# Mutational analysis of an antibody Fv modelled against a FeoA-like protein

The target was a FeoA-like domain-containing protein from Gammaproteobacteria, named for its resemblance to a component of bacterial ferrous iron transport.

Target sequence: MIKHNTSTKAFPLVMASKGEWVEIVGVTGGQVWENELVELGLIDGKKIQICHNYRASGMVVIHKGTRVALGKMLVHKVMVVPVLN

Starting Fv: VH: QVQLVQSGAEVKKPGSSVKVSCKASGGTFNNYSISWVRQAPGQGLEWMGWINPLLDATNYAQKFQGRVIITADESSNTAYMELNSLKSEDTAVYYCAKPLPIGKGPYIGTITNLAAIWGQGTMVTVSS VL: DIVLTQTPLSLPVSLGDQASISCRSSQSFLDSDGNNYFHWYLQKPGQSPKLLIYKVSNRYSGVPDRFSGSGSGTDFTLKISRVEAEDLGVYFCSQETHDFFLTFGAGTKLELK

The predicted pose of the binder on its target:
């Protein structure tokens, strides 16, 4: 029994809407930007809020009371799920 | 330490344009905002706009919308501010400014438009 | 559009005096991260502005502890507990908006009596 939330599918961060809360569940395809995410504490299980969406060019999120910009290389690679109430 | 070095003073005629450069030395600016702020003689500070290369984003103050163009060349760590259709009221010192870097590398970083580091200023005089 | 109103516009002091500068914002800007991006700058004669206080009350690196910032909502205050000669100049308040726009107050000139 492997999946613990089969009703919730992960999606790229770029698809999240302004104001939405999401939970990071993984990063696809890259080791270089994984290190940058870890340095800022943006790791699996962390909940973040979308502050601004610049479409494919990037996003600004709120994490631990700090605004964090993620560039175009990351917004398609960070996988998230909605935060459930 | 990162320093911002601006291009030299310019004297311009009304109706012309000016392009001021701002080069980051001792580091890079490609993950961080660069703002432009001007100050007319004896007057206060007036924010004109910024560019954030990480987000590929620019914003301009409403007063300057349509007359100002802010760009950046990441390969040379240089930002530019071009002001068109100059008038005598545009006579001012033009500053670039940026926040301190937080985070590592070109893909992610904390974001603010806090003006922690300022260039030396560029005097632009508009006279007939 | 946001307007910052500084008072006073001119503040004559003697060295050693306590000084207080007020700034009122036309609207409150508490960001969704719980911070207010309200800042104070000092511009000494012939120099570029320098950051003093960021996010209401945090002293920037190298700023003496005689400077303190406070406030909430729309009302903010910069205090200097004992004015020194190097503190003379023009003080600007500044507000960063949710979209990273900056607005500056008109400035307060701190000068000797």
């Amino acid at each position: 029994m492997i999946k613990h939330n089969t009703s919730t599918k992960a999606f790229p961060l770029v698809m999240a809407s302004k104001g939405e809360w999401v939970e990071i569940v993984g990063v696809t395809g890259g080791q270089v930007w994984e290190n940058e995410l870890v340095e800022l504490g943006l790791i699996d299980g962390k909940k973040i809020q979308i502050c601004h969406n610049y479409r494919a060019s990037g996003m600004v999120v709120i994490h631990k009371g700090t605004r964090v910009a993620l560039g175009k290389m990351l917004v398609h690679k960070v996988m998230v799920v909605p935060v459930l109430n | 330490q990162v320093q911002l070095v601006q291009s030299g003073a310019e004297v311009k005629k009304p109706g012309s344009s000016v392009k001021v450069s701002c080069k980051a030395s001792g580091g890079t600016f490609n993950n961080y905002s660069i703002s432009w702020v001007r100050q007319a003689p004896g007057q206060g500070l007036e924010w004109m706009g910024w560019i954030n290369p990480l987000l590929d984003a620019t914003n301009y103050a409403q007063k300057f919308q349509g007359r100002v163009i802010i760009t950046a060349d990441e390969s040379s760590n240089t930002a530019y501010m071009e002001l068109n259709s100059l008038k005598s009221e545009d006579t001012a010192v033009y500053y670039c400014a940026k926040p301190l870097p937080i985070g590592k590398g070109p893909y992610i970083g904390t974001i603010t438009n806090l003006a922690a580091i300022w260039g030396q200023g560029t005097m632009v005089t508009v006279s007939s | 559009d946001i307007v910052l109103t500084q008072t006073p516009l001119s503040l004559p002091v003697s060295l050693g005096d306590q000084a207080s500068i007020s700034c009122r914002s036309s609207q409150s800007f508490l960001d969704s991260d719980g911070n207010n991006y309200f800042h104070w700058y000092l511009q000494k004669p012939g120099q570029s502005p320098k950051l003093l206080i960021y996010k209401v009350s945090n002293r920037y690196s190298g700023v003496p502890d005689r400077f303190s910032g406070s406030g909430s909502g729309t009302d903010f205050t910069l205090k200097i507990s004992r004015v020194e000669a190097e503190d003379l100049g023009v003080y600007f308040c500044s507000q960063e908006t949710h979209d990273f726009f900056l607005t500056f107050g008109a400035g307060t000139k701190l000068e000797l009596k």

The site combined a helical surface (including Trp33, Glu36, Glu39, Leu40 and Leu74) with strands bearing Tyr54, Val60 and the stretch from Thr66 to Leu70. Below, antibody residues carry the prefix VH or VL and target residues carry none, with numbering sequential along each chain.

All structures and effects on binding were computed, and none was measured. Each mutant was built on and compared with the parent, the best design up to that point.

## VH A57V and VH G109A

With VH A57V in CDR-H2 and VH G109A in CDR-H3, the modelled interface improved, and this mutant became the parent. Both positions kept their contacts: VH Val57 lay against Tyr54, and VH Ala109 made a backbone hydrogen bond with Ala69. Nearby, the backbone of VH Leu55 gained a hydrogen bond to Ser57. Valine offers more nonpolar surface and alanine may stiffen the loop, but their contributions could not be separated.

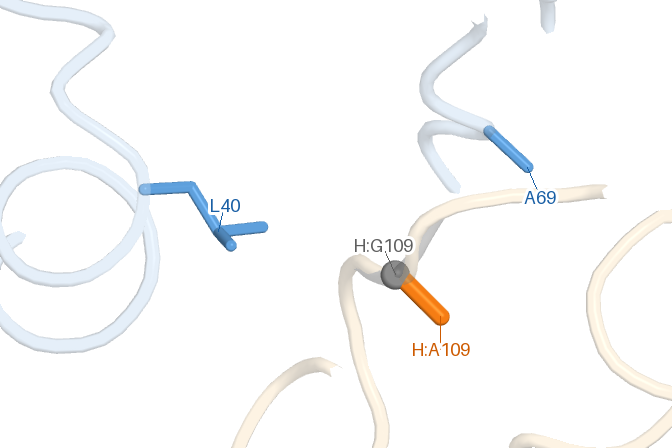
VH G109A near target Leu40 and Ala69, with the old side chain in gray, the new one in orange and target residues in blue. The close-ups each come from a single predicted structure, whose polar contacts are dashed; the text goes by what most predictions agree on, which may be fewer bonds.

## VL H98E

VL H98E, in CDR-L3, was predicted to be harmless but no help, and was not kept. A backbone hydrogen bond to His52 gave way to a salt bridge with Lys18, while VL Phe100 lost contact with Val60. The gains and losses may have cancelled.

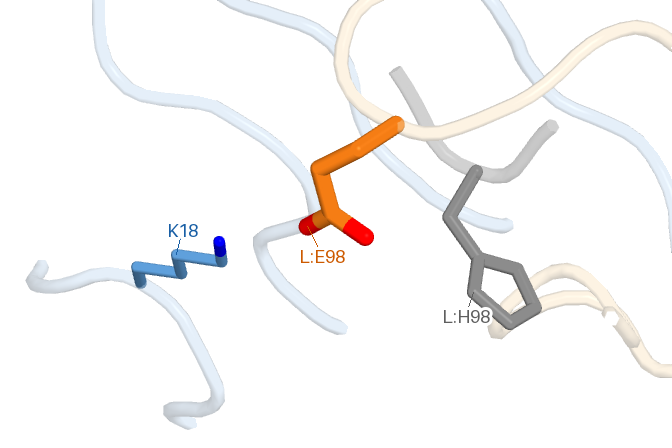
VL H98E with target Lys18.

## VH I108Y

The CDR-H3 mutant VH I108Y outperformed the parent in silico and replaced it. Isoleucine had lain against Glu36, Leu37, Leu40, Val68 and Leu70. Tyrosine gave up Glu36, including a backbone hydrogen bond, and Leu37, but reached Leu42 and hydrogen-bonded to His63. A long aromatic side chain with a polar tip appeared to suit this hydrophobic pocket bordered by histidine. VH Lys104 also gained a salt bridge with Glu39.

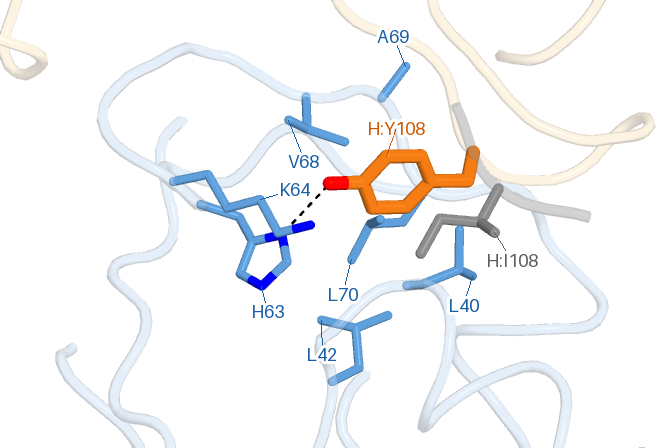
VH I108Y among target Leu40, Leu42, His63, Val68 and Leu70.

## VH Y108V and VH A109G

Combining VH Y108V with the reversion VH A109G was predicted to be harmful, so the parent stood. Valine regained the backbone bond to Glu36 but lost Leu42, His63, Val68 and Leu70, whereas glycine preserved the bond with Ala69. An underfilled pocket was a likely cause, although added loop flexibility may have contributed.

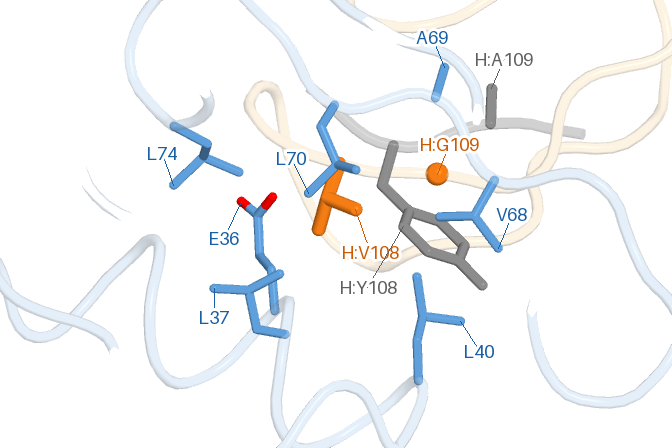
VH Y108V and VH A109G near target Glu36, Leu40, Val68, Ala69 and Leu70.

## VH L54M

VH L54M, in CDR-H2, was predicted to bind better and was carried forward. Leucine had touched Ala69 and Gly71, while methionine touched Ala69 and Leu70. Its flexible, unbranched side chain may have fitted this nonpolar surface more closely, outweighing the loss of the bond between VH Leu55 and Ser57.

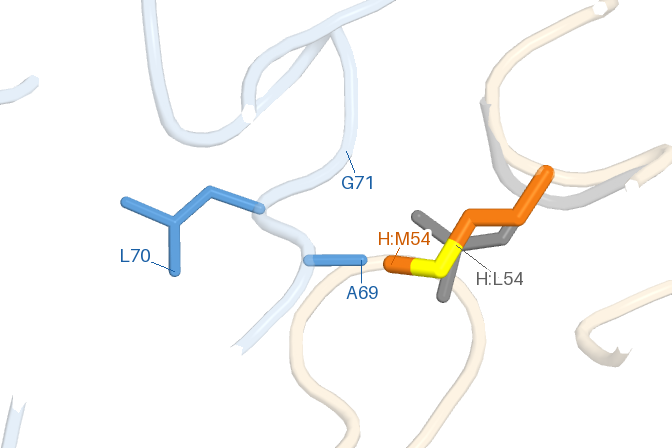
VH L54M beside target Ala69, Leu70 and Gly71.

## VH K104H

The modelled interface was essentially unchanged by VH K104H in CDR-H3, and lysine was retained. Histidine stayed against Leu40 but formed neither of the lysine's salt bridges, to Glu36 and Glu39. These charge pairs apparently added little, perhaps because water competes well for them.

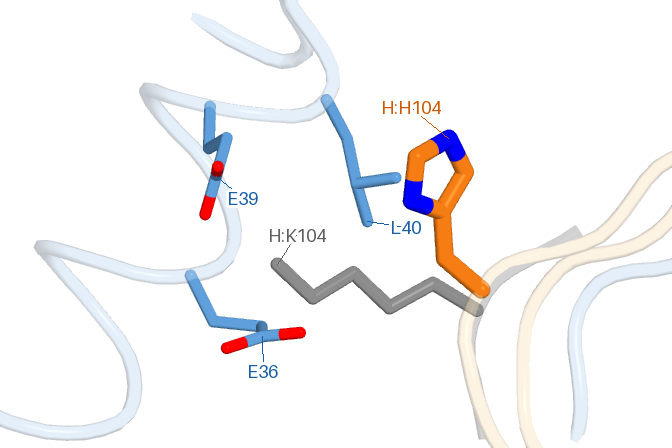
VH K104H with target Glu36, Glu39 and Leu40.

## VH L55P

VH L55P, in CDR-H2, underperformed severely in silico and was discarded. Proline kept Tyr54 and Gly58 and touched Val60, but lost the leucine's contacts with Met59 and Ala69. Its short ring restricts the backbone and may have reshaped the loop, as new bonds between VH Asp56 and Ser57 suggested.

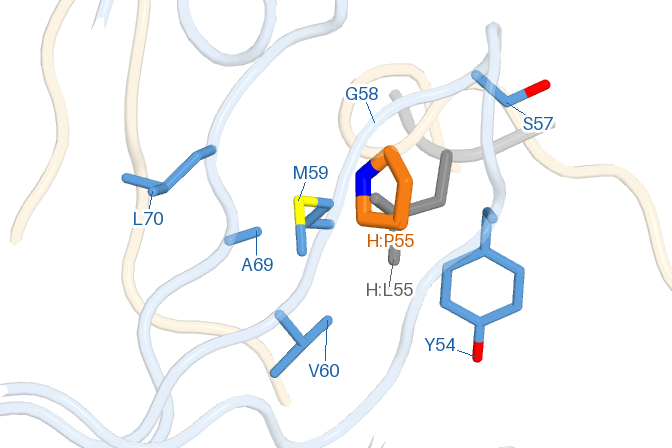
VH L55P near target Tyr54, Gly58, Met59, Val60 and Ala69.

## VH Y32S and VH I111V

The mutant carrying VH Y32S in CDR-H1 and VH I111V in CDR-H3 was predicted to bind far worse and was rejected. The contacts did not explain this. VH position 32 had no lasting contact with the target before or after, and VH Val111 matched the isoleucine's packing against Val60, Arg67, Val68 and Ala69 and its hydrogen bonds with Arg67. Looser packing or lost support within the antibody were both possible.

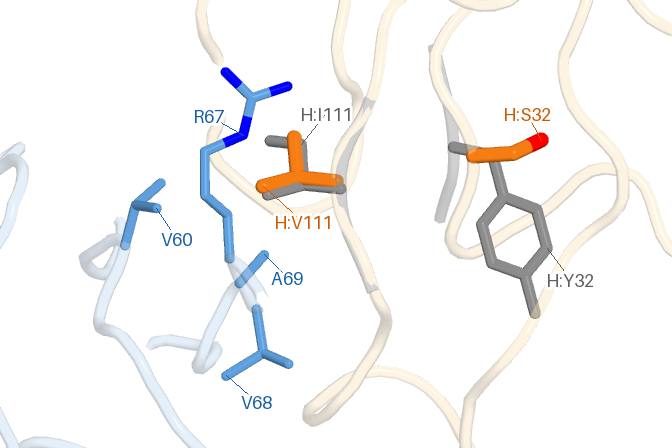
VH I111V and VH Y32S, with target Val60, Arg67, Val68 and Ala69.

## VL Y37W

The modelled interface deteriorated with VL Y37W in CDR-L1, which was not adopted. Tryptophan still lay against Arg67 but lost the tyrosine's hydrogen bond to Thr66. The larger ring may also have disturbed its neighbours, since VL Asp31 lost its salt bridge with Arg67 and VL Asp33 lost Ile62 and Thr66.

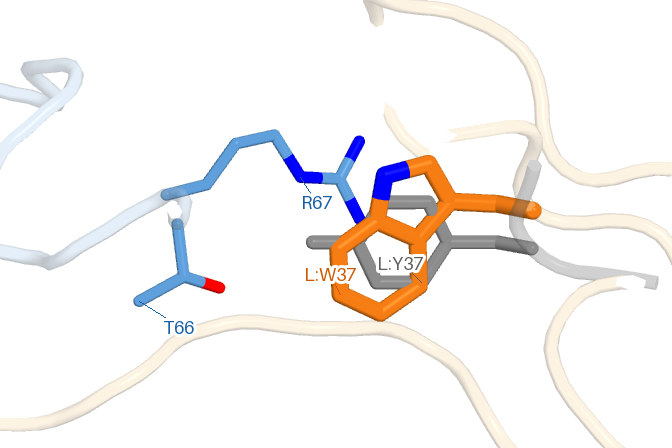
VL Y37W with target Thr66 and Arg67.

## VL D31F

VL D31F, also in CDR-L1, performed on a par with the parent in silico and did not replace it. Phenylalanine gave up the salt bridge with Arg67 but still packed against that residue and reached Cys51. The added packing may have compensated for the lost charge.

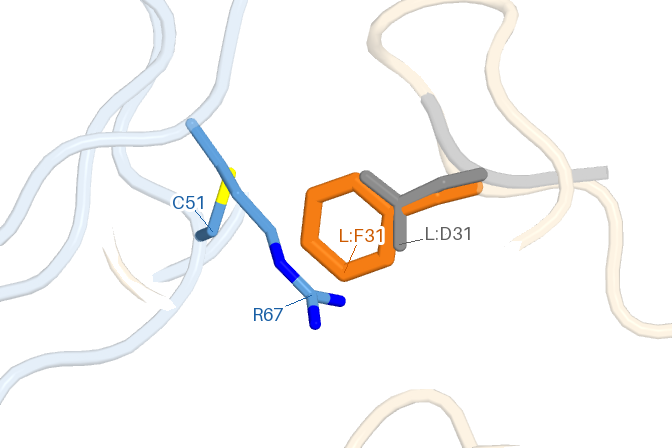
VL D31F with target Cys51 and Arg67.

## VH Y107D and VL N35T

Together, VH Y107D in CDR-H3 and VL N35T in CDR-L1 were predicted to be very harmful, and both were dropped. VH Asp107 kept the backbone bond with Gly71 but lost Leu40 and the hydrogen bond to Glu36, placing a negative charge near an acidic helix. VL Thr35 only grazed Gly65, whose backbone the asparagine had hydrogen-bonded. Either change could have been responsible.

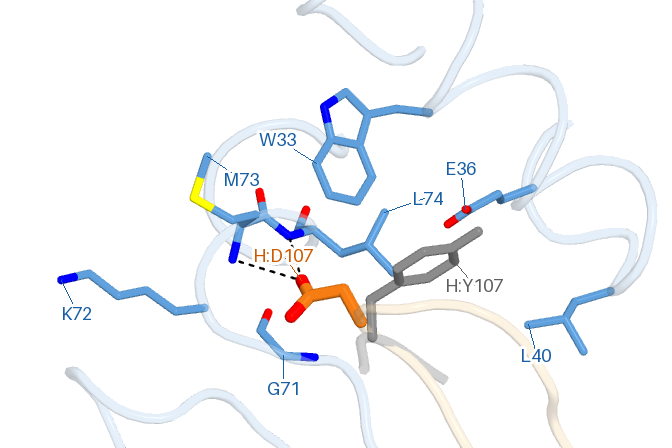
VH Y107D near target Trp33, Glu36, Leu40, Gly71 and Leu74.

## VH I111F and VL E96I

Pairing VH I111F with VL E96I in CDR-L3 made the modelled interface deteriorate sharply, leaving the parent in place. VH Phe111 packed against the same residues as isoleucine but lost a hydrogen bond to Arg67, and VL Ile96 abandoned the glutamate's salt bridge with it. Both mutations thus removed polar contacts with Arg67, and their effects could not be told apart.

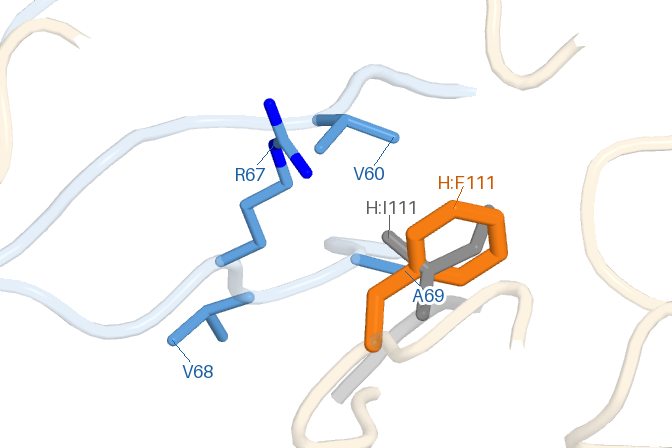
VH I111F against target Val60, Arg67, Val68 and Ala69.

## VL N35L

VL N35L was predicted to bind much worse and was set aside. Leucine resembles asparagine in size but has no amide to bond with the Gly65 backbone, and it hardly reached that residue. Together with the earlier threonine mutant, this suggested a need for a hydrogen-bonding group of the right length.

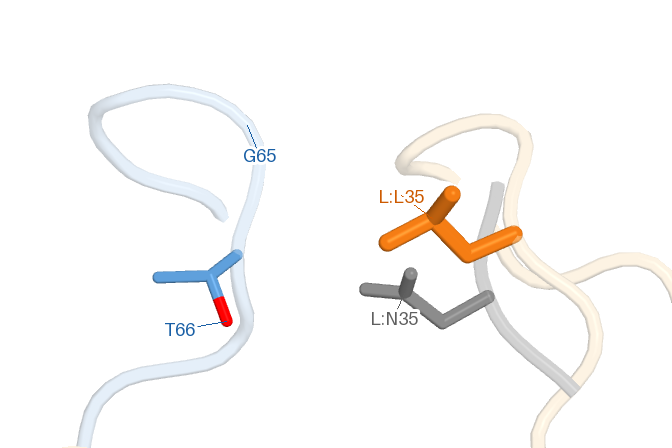
VL N35L beside target Gly65 and Thr66.

## VL E96L

VL E96L underperformed by a wide margin in silico and was not kept. The salt bridge with Arg67 disappeared, leaving only marginal contact. Unlike the charge of VL Asp31, this one appeared important, and its loss might alone have accounted for the result of the double mutant containing VL E96I.

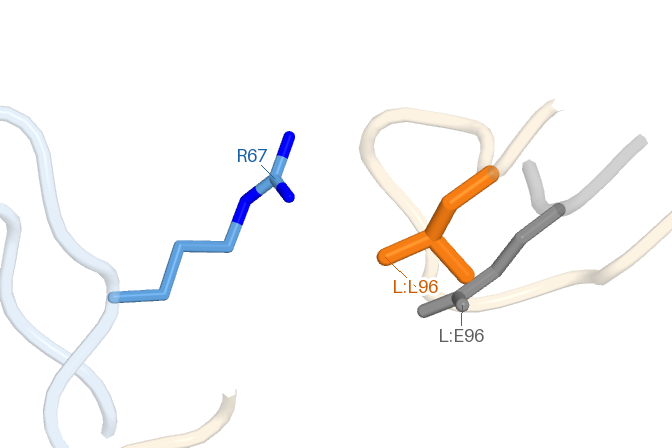
VL E96L with target Arg67.

## VL Y37K

VL Y37K was predicted to be strongly harmful and was rejected. The complex could not be modelled with confidence, so its contacts remained uncertain. Lysine lacks the ring and hydroxyl that had engaged Arg67 and Thr66, and its positive charge may have repelled the arginine.

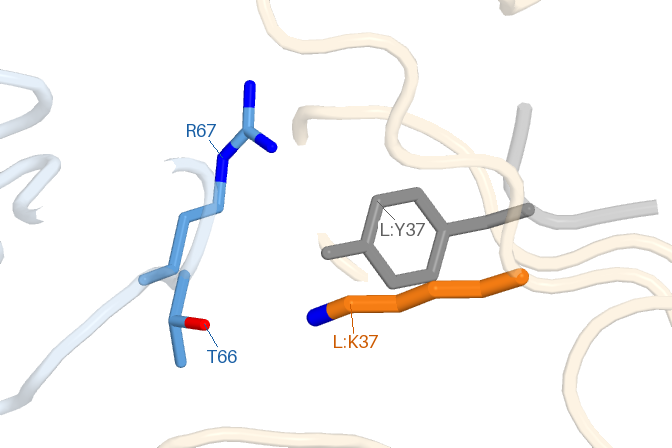
VL Y37K with target Thr66 and Arg67.

## The resulting design

The best design carried VH L54M, VH A57V, VH I108Y and VH G109A, with VL unchanged. Its interface was modelled with confidence, and it was predicted to bind far better than the starting Fv.

Final Fv: VH: QVQLVQSGAEVKKPGSSVKVSCKASGGTFNNYSISWVRQAPGQGLEWMGWINPMLDVTNYAQKFQGRVIITADESSNTAYMELNSLKSEDTAVYYCAKPLPIGKGPYYATITNLAAIWGQGTMVTVSS VL: DIVLTQTPLSLPVSLGDQASISCRSSQSFLDSDGNNYFHWYLQKPGQSPKLLIYKVSNRYSGVPDRFSGSGSGTDFTLKISRVEAEDLGVYFCSQETHDFFLTFGAGTKLELK

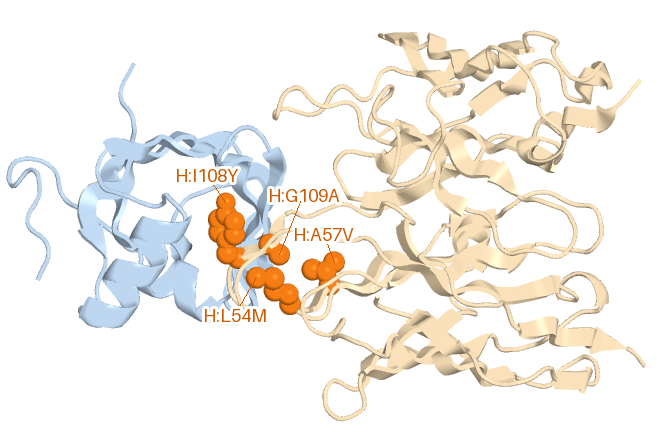
The final complex, with the target in pale blue, the binder in pale orange and side chains that differ from the start as orange spheres.

## What the target wants from a binder

The predictions favored close nonpolar packing around target Leu40 and Val68 to Leu70. Tyrosine at VH 108 filled the pocket and reached His63, while methionine at VH 54 and leucine at VH 55 covered the adjoining strand surface. VH Val57, Ala109, Tyr107 and Ile111 were also favored, although these positions were only ever changed in pairs of mutations.

Around target Gly65 to Arg67, the predictions favored precise polar partners: asparagine at VL 35, tyrosine at VL 37 and glutamate at VL 96. VH 104, VL 31 and VL 98 each tolerated the replacement tried, so not every salt bridge appeared to matter.

The changes to avoid were proline at VH 55, aliphatic residues at VL 35 or VL 96, and a bulkier ring or positive charge at VL 37. On less direct evidence, the predictions also disfavored a small residue at VH 108 and an acidic one at VH 107.